The surface that this antibody Fv covers on its target, an AlpA family transcriptional regulator, centres on a short lysine-bearing helix and the loop that follows it, with neighbouring helices and a strand forming the rim. It offers a mixture of charged side chains, exposed backbone and nonpolar patches.

Target sequence: MANANLNISVIEKRMLKQTEAADYTGLPVKHFKATCPVQPVEMRPGTILWDKRDLDKWIDAMKEGAEMATQDAILGKL

Starting Fv: VH: QVQLQESGPGLVKPSQTLSLTCSFSGFSLSTAGVGVGWIRQPSGKGLEWLAHIYWDDDTSYNPSLKSRLTISKDTSKNQVSLKITSVTAADTAVYFCAHRPVYGIAFAYWGQGTLVTVSS VL: DIQMTQSTSSLSASVGDRVTITCRASQSISGYLNWYQQKPGKAVKLLIYYASSLQSGVPSRFSGSGSGTDYTLTISSLQQEDFATYFCQQNFGGLFTFGQGTKLEIK

Predicted starting complex, target first:
């Protein structure tokens, strides 16, 4: 009789799909699209992901009451 | 430079379908986060948002008009289209398209608008 | 649905005046409030985004403030070219809702 120990190592995702990014911020996808100014990254053709560190920066800025630099940078470049 | 230009029929008879096209340059709807919206303004009245389409084909509609509206895009032609079915005189307005450069951002650039009159 | 109310439909003022235009949301929109300027025959122009951030190329006499449900656009010293209609618009709730507009006229 053989006993097997299953050891699972889960690597925490840094780059998130749209639904995962919305869930990470605690927002429904429709609300995430309406309010989150974080620009996604195309990691390869057709693969669009959000960097969790950029989402963290956005959340941190909202908590501090600071101006959202990402919105300013995007609109200023236009 | 971001530029948008609306085109439409000018005059439409009641009960027909109104078709509008937004042709744009300086951005692509293949760019993640980009969106284009349609807004209208009856003469002497305010702005009324109609519909929005994102780069990933996700759409949203003004709930009071949703049953009559269809928005679509042609990314290769840099165009967004809006159809409004069963038009009445209440649909007479100047129609604008406008660009949102990424999620969460305001309508940063607008077209000049095109007048559509619904008249028998 | 989030309703946006601009209680003043028109406002008369003179060049050099300080002008304040108000906008109220039917629920908190957490600063997701934008201001636009419209002149006859011209494209609509974004002035202020995210309640208080000034769009590039917009004169510094324009400013925005507010939080929760109550927002204001201020023109500190009115110029001749500022006579226009001003709209607020929310982008918090997954829809895009405009206020009714406030027309600023020469006194």
């Amino acid at each position: 009789m053989a006993n097997a120990n299953l050891n699972i190592s889960v690597i925490e995702k840094r780059m998130l799909k749209q639904t995962e990014a919305a869930d990470y911020t605690g927002l429904p996808v429709k609300h995430f699209k309406a309010t989150c100014p974080v620009q996604p990254v195309e990691m390869r053709p057709g693969t669009i992901l959000w960097d969790k560190r950029d989402l963290d920066k956005w959340i941190d800025a909202m908590k501090e009451g600071a101006e959202m630099a990402t919105q300013d940078a995007i609109l200023g470049k236009l | 430079q971001v530029q948008l230009q609306e085109s439409g029929p000018g005059l439409v008879k009641p009960s027909q379908t109104l078709s509008l096209t937004c042709s744009f340059s300086g951005f692509s709807l293949s760019t993640a986060g980009v969106g284009v919206g349609w807004i209208r303004q009856p003469s002497g009245k305010g702005l009324e948002w109609l519909a929005h389409i994102y780069w990933d084909d996700d759409t949203s509609y003004n709930p009071s008009l949703k049953s009559r509206l269809t928005i679509s895009k042609d990314t290769s032609k840099n165009q967004v289209s809006l159809k409004i079915t069963s038009v009445t005189a209440a649909d007479t307005a100047v129609y604008f398209c406008a660009h949102r450069p990424v999620y969460g951002i305001a309508f940063a650039y607008w077209g000049q608008g095109t007048l559509v009159t619904v008249s028998s | 649905d989030i309703q946006m109310t601009q209680s003043t439909s028109s406002l008369s003022a003179s060049v050099g005046d300080r002008v304040t235009i108000t906008c109220r949301a039917s629920q908190s929109i957490s600063g997701y409030l934008n201001w636009y300027q419209q002149k006859p025959g011209k494209a609509v122009k974004l002035l202020i985004y995210y309640a208080s951030s000034l769009q590039s190329g917009v004169p510094s006499r324009f400013s925005g403030s507010g939080s929760g449900t109550d927002y204001t656009l201020t023109i500190s010293s009115l110029q001749q070219e500022d006579f226009a209609t001003y709209f607020c618009q929310q982008n918090f709730g997954g829809l895009f809702t405009f206020g009714q507009g406030t027309k600023l006229e020469i006194k």

Residues are numbered sequentially along each chain. Those of the antibody carry the prefix VH or VL, and those without a prefix belong to the target. All structures here are modelled, and every verdict on binding is a prediction drawn from them, not a measurement.

At the start, CDR-H3 lies across the middle of the site, CDR-H2 sets aspartates against Lys33, and VL reaches from Ala34 and Thr35 to the target's C-terminal region. Each mutant is compared with the template, meaning the best design so far.

VH I105S with VL Y32F gives a predicted gain. VH Ile105 rests against Gln71 and Leu75, whereas the serine finds no lasting partner, and VL Tyr49 also loses touch with Gln71. In CDR-L1, removing the tyrosine hydroxyl ends a hydrogen bond to the Thr35 backbone, but the ring stays against Thr35 and now meets Met62. A plain aromatic ring may suit this nonpolar patch, although the effects of the two mutations cannot be separated. Both enter the template.

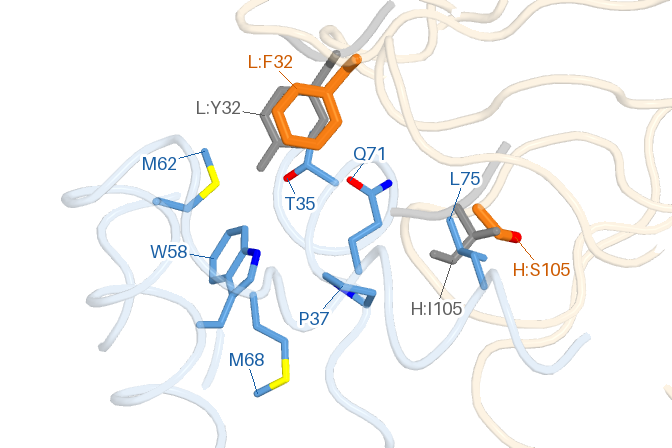
VL Y32F and VH I105S, with old side chains in gray, new ones in orange, and target residues including Thr35, Met62, Gln71 and Leu75 in blue. Only one of the repeated predictions is pictured each time, with dashes for its possible hydrogen bonds; only those that persist from model to model count as bonds in the text.

VH P101V with VL Y50D is far inferior by the score. In the template, VH Pro101 lies against Leu78 and VL Tyr50 against Gln71, but the mutant cannot be placed reliably on the target. Losing the proline may loosen CDR-H3, and aspartate puts a charge where a broad ring was. Either could be responsible, and neither is kept.

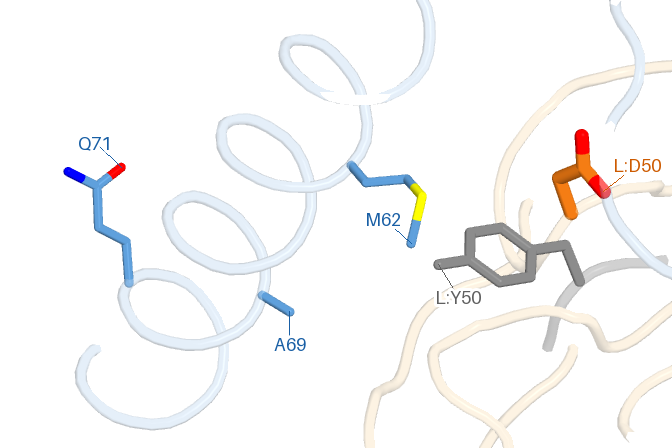
VL Y50D beside target Met62, Ala69 and Gln71.

VH W55L with VL Y50W brings a large predicted loss. The original rings contact Ile48 and Gln71 respectively, and no dependable binding mode emerges after their replacement. Leucine may fall short of Ile48, or tryptophan may be too bulky at VL position 50. The template stands.

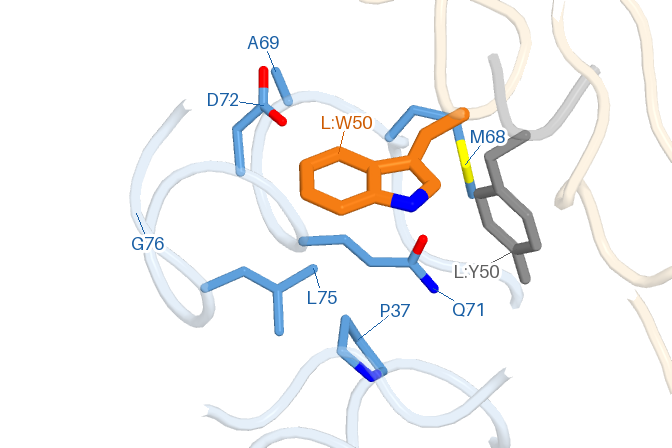
VL Y50W with target Pro37, Met68, Gln71, Asp72 and Leu75.

VH Y103I/Y109W underperforms severely in silico. VH Tyr109 has no persistent contact in the template, but VH Tyr103 hydrogen-bonds to Gln18 and nestles among Gln18, Phe32, Lys33 and Trp50. Isoleucine can supply neither the flat ring nor its polar tip, which makes that mutation the likelier cause. The mutant's placement is too uncertain to confirm this, and it is discarded.

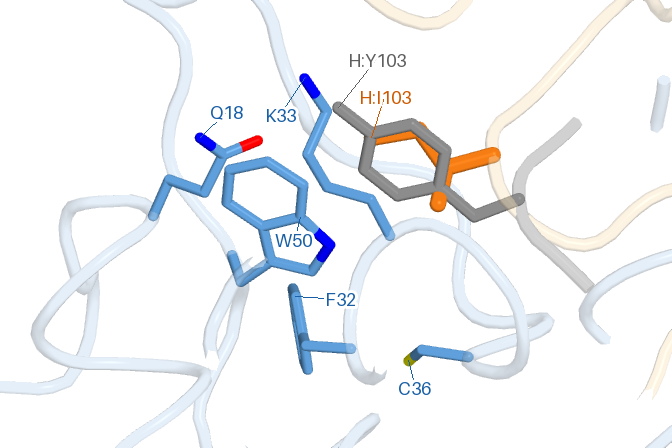
VH Y103I among target Gln18, Phe32, Lys33 and Trp50.

VH A32P/T59I is about level with the template by the score. Proline meets Ile48 just as alanine does, and VH position 59 keeps its hydrogen bond to Lys30, which comes from the backbone and so needs no particular side chain. Elsewhere, VL Tyr49 leaves Leu75 and VL Ser53 gives up its hydrogen bond to Asp72, with no evident net cost. The pair is not carried forward.

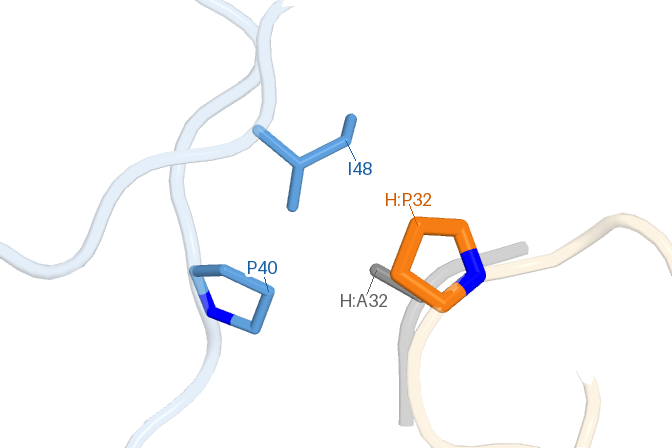
VH A32P next to target Pro40 and Ile48.

VH V102G with VL G94Y outperforms the template in silico. VL Gly94 only grazes Lys30 and Ala34, while the tyrosine lies against Lys30, whose long methylene chain is a good partner for an aromatic face. Glycine at VH position 102 surrenders the valine's packing with Gln39 and Leu78, retaining only a faint contact with Gln39.

The surroundings shift too. VH Tyr54 and VH Arg100 gain hydrogen bonds to the Ala34 backbone, and VH Trp55 meets Lys33, while VH Asp56 releases Gln18 and VL Tyr49 loses its hydrogen bond to Asp72 and its contact with Leu75. A more flexible CDR-H3 may let the Fv settle closer to the lysine-bearing helix, or the new ring may draw it there. Both mutations are adopted.

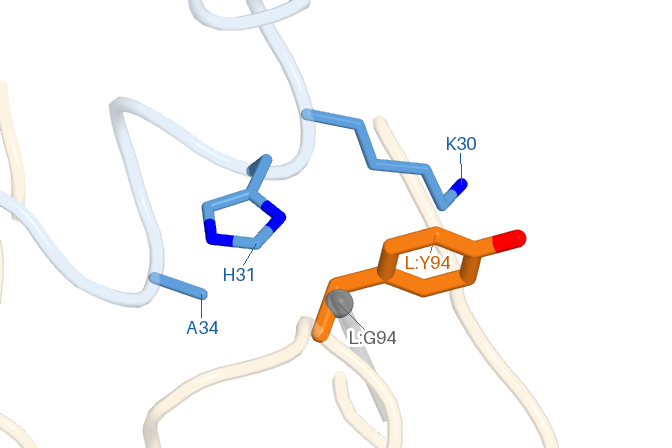
VL G94Y alongside target Lys30, His31 and Ala34.

VH G104R with VL F92N is greatly inferior by the score. Both original residues engage the target through their main chains: VH Gly104 hydrogen-bonds to the backbones of Lys33 and Cys36, and VL Phe92 to His31 and Thr35. Such a close approach probably leaves no room for arginine in place of glycine, although the mutant yields no trustworthy complex and the asparagine may contribute. Neither is retained.

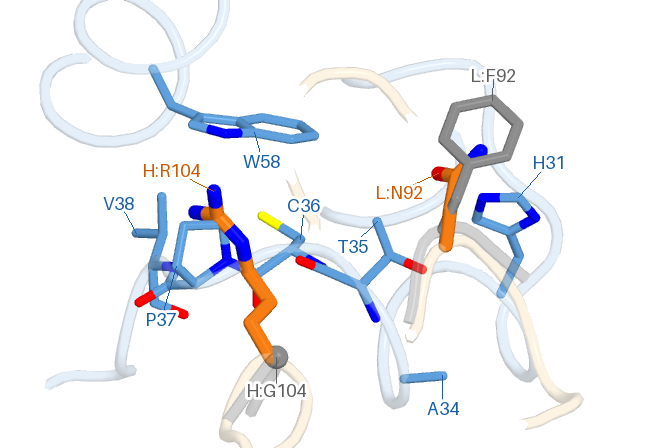
VH G104R and VL F92N laid onto the template's pose, near target His31, Ala34, Thr35 and Cys36.

For VL N91R/Y94L, the predicted loss is large. VL Asn91 hydrogen-bonds to the Ala34 backbone and, through its own backbone, to Thr35, whereas arginine merely brushes these residues. The backbone bond from VL Phe92 to Thr35 also disappears, as does the contact of VL Phe96 with Ala34. Since the leucine still covers Lys30 and adds His31, the likelier fault is that a long, charged arginine disrupts a close polar fit. The template is unchanged.

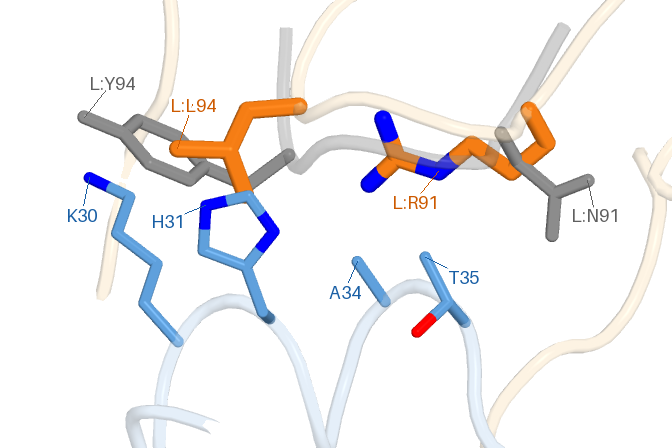
VL N91R/Y94L facing target Lys30, His31, Ala34 and Thr35.

VH S105I with VL Y50H is superior by the score. The serine hardly reaches Ala34, while the restored isoleucine again rests against Gln71. VL Tyr50 by now only skims Trp58 and Met62, whereas the smaller histidine ring settles against Met68, and neighbouring VL Tyr49 picks up Thr70. Added packing on the target's C-terminal region is a plausible explanation, and the isoleucine's return suggests that serine need not have caused the first mutant's gain. Both mutations join the template.

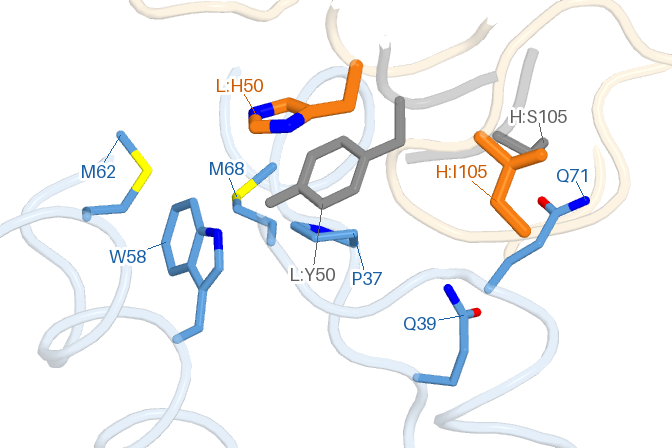
VH S105I and VL Y50H with target Trp58, Met62, Met68 and Gln71.

VH Y103N with VL S52M underperforms by a wide margin in silico. Asparagine preserves the contact with Lys33 and the main-chain bond to Gln39, but forfeits the tyrosine's hydrogen bond to Gln18 and its packing with Gln18, Phe32, Pro40 and Trp50. VL Ser52 is marginal, just reaching Glu67, and methionine finds no stable partner. VH Asp56 regains Gln18, but VH Tyr54, VL Tyr49 and VL Ser53 let go of Ala34, Thr70 and Glu67 respectively. As with isoleucine earlier, vacating the aromatic pocket is the probable cause, and the mutant is dropped.

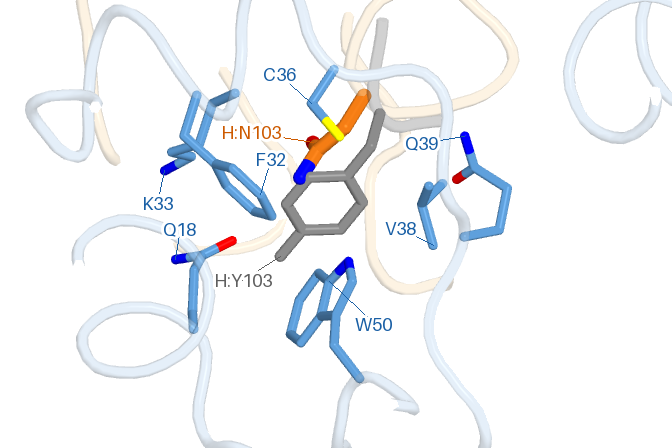
VH Y103N surrounded by target Gln18, Phe32, Lys33, Gln39 and Trp50.

VL F32Y/Y94G, which restores two starting residues, gives a predicted loss. VL Phe32 lies against Thr35, Trp58 and Met62; tyrosine keeps Thr35 but trades the other packing for a hydrogen bond to Trp58. Glycine leaves Lys30 largely uncovered, and VL Tyr49 and VL His50 part from Thr70 and Met68. At least one of the two earlier VL mutations therefore seems useful, and the template keeps both.

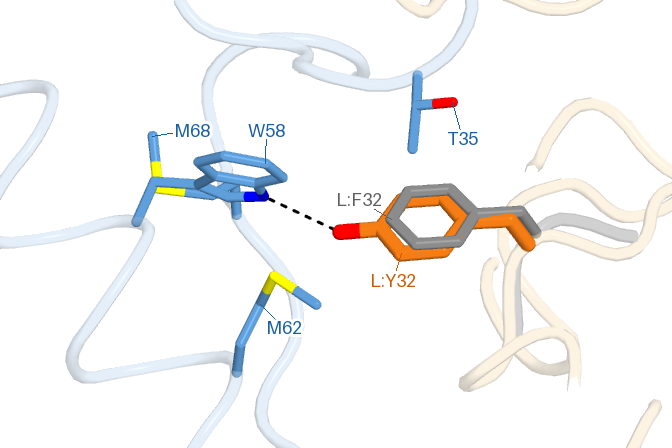
VL F32Y beside target Thr35, Trp58, Met62 and Met68.

With VH G104Y and VL Y49R, the design is far inferior by the score. The glycine's backbone bonds to Lys33 and Cys36 are again at stake, as is the contact of the framework residue VL Tyr49 with Thr70. No convincing arrangement is found for the mutant. Crowding by the new ring is a reasonable inference, though the new charge may also matter. The template stays.

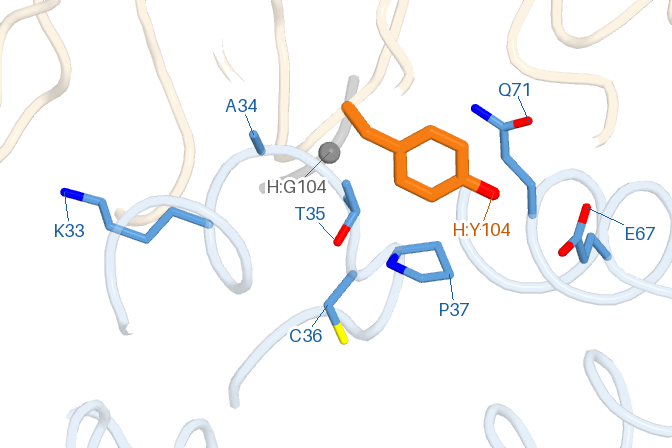
VH G104Y near target Lys33, Ala34, Thr35, Cys36 and Pro37.

VH G104H with VL H50I produces a large predicted loss. It replaces the same backbone-bonding glycine, along with the ring that rests on Met68, and leaves the Fv's position unresolved. Arginine, tyrosine and histidine at VH position 104 all accompany large losses, each with a different partner mutation, which points to a lack of space there. The pair is rejected.

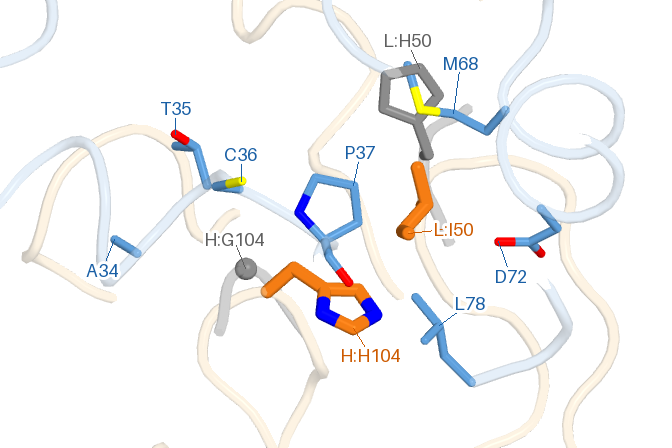
VH G104H and VL H50I with target Ala34, Cys36, Pro37 and Met68.

VH Y54Q/I105H underperforms heavily in silico. In the template, VH Tyr54 lies along Lys33 and hydrogen-bonds to the Ala34 backbone, while VH Ile105 meets Gln71. Glutamine lacks the aromatic face, and histidine changes both shape and polarity, but the modelled complex is too uncertain to assign the cause. Neither mutation is adopted.

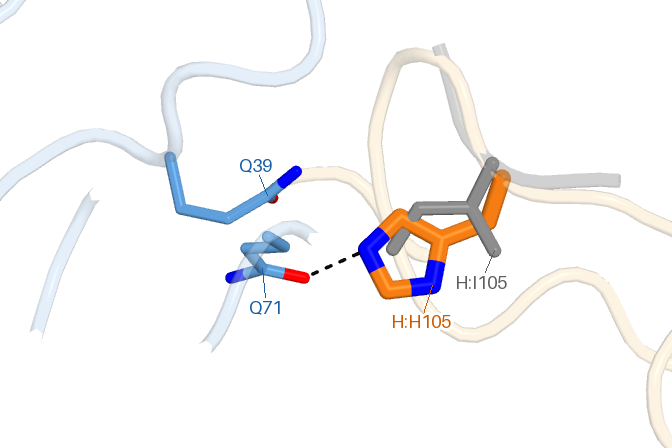
VH I105H next to target Gln39 and Gln71.

VH D58S/R100G is much inferior by the score. Serine cannot reproduce the salt bridges of VH Asp58 with Lys30 and Lys33, and glycine removes the side chain by which VH Arg100 bonds to the Ala34 backbone. The mutant has no well-defined position on the target, plausibly because it lacks these polar anchors. It is set aside.

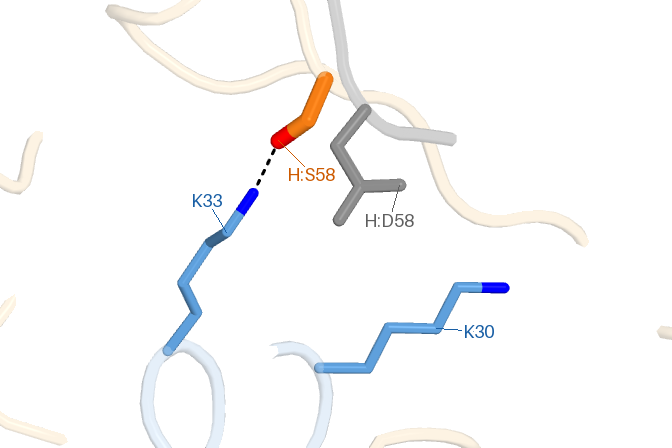
VH D58S opposite target Lys30 and Lys33.

The best design overall is thus the template formed by VH S105I with VL Y50H. It differs from the start by VH V102G and VL Y32F/Y50H/G94Y, is far superior to it by the score, and has a confidently predicted interface.

Final Fv: VH: QVQLQESGPGLVKPSQTLSLTCSFSGFSLSTAGVGVGWIRQPSGKGLEWLAHIYWDDDTSYNPSLKSRLTISKDTSKNQVSLKITSVTAADTAVYFCAHRPGYGIAFAYWGQGTLVTVSS VL: DIQMTQSTSSLSASVGDRVTITCRASQSISGFLNWYQQKPGKAVKLLIYHASSLQSGVPSRFSGSGSGTDYTLTISSLQQEDFATYFCQQNFGYLFTFGQGTKLEIK

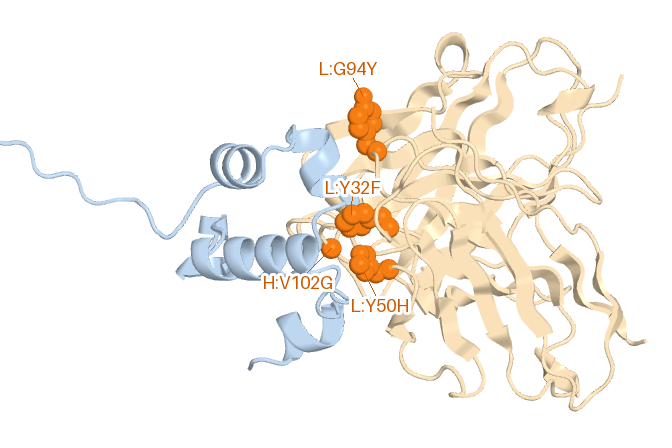
The whole final complex, with the target in pale blue, the Fv in pale orange, and the side chains that differ from the start as orange spheres.

The predictions favor a binder that closely follows the target from Lys30 to Cys36. At the centre they favor tyrosine at VH position 103, filling the pocket by Phe32 and Trp50 and bonding to Gln18, and glycine at VH position 104, letting backbone meet backbone. VH Asp56 and VH Asp58 answer the lysines with negative charge, while VH Tyr54, VH Arg100 and VL Asn91 offer hydrogen bonds to the Ala34 backbone.

Around this core, the favored combination has phenylalanine at VL position 32 against Trp58 and Met62, tyrosine at VL position 94 along Lys30, histidine at VL position 50 on Met68, and isoleucine at VH position 105 on Gln71, with glycine at VH position 102. Because the mutations come in pairs, each individual preference remains an inference. The predictions argue against bulky residues at VH position 104 or VL position 91, against giving up the ring of VH Tyr103, and against stripping the charged and polar anchors from the lysine-bearing helix.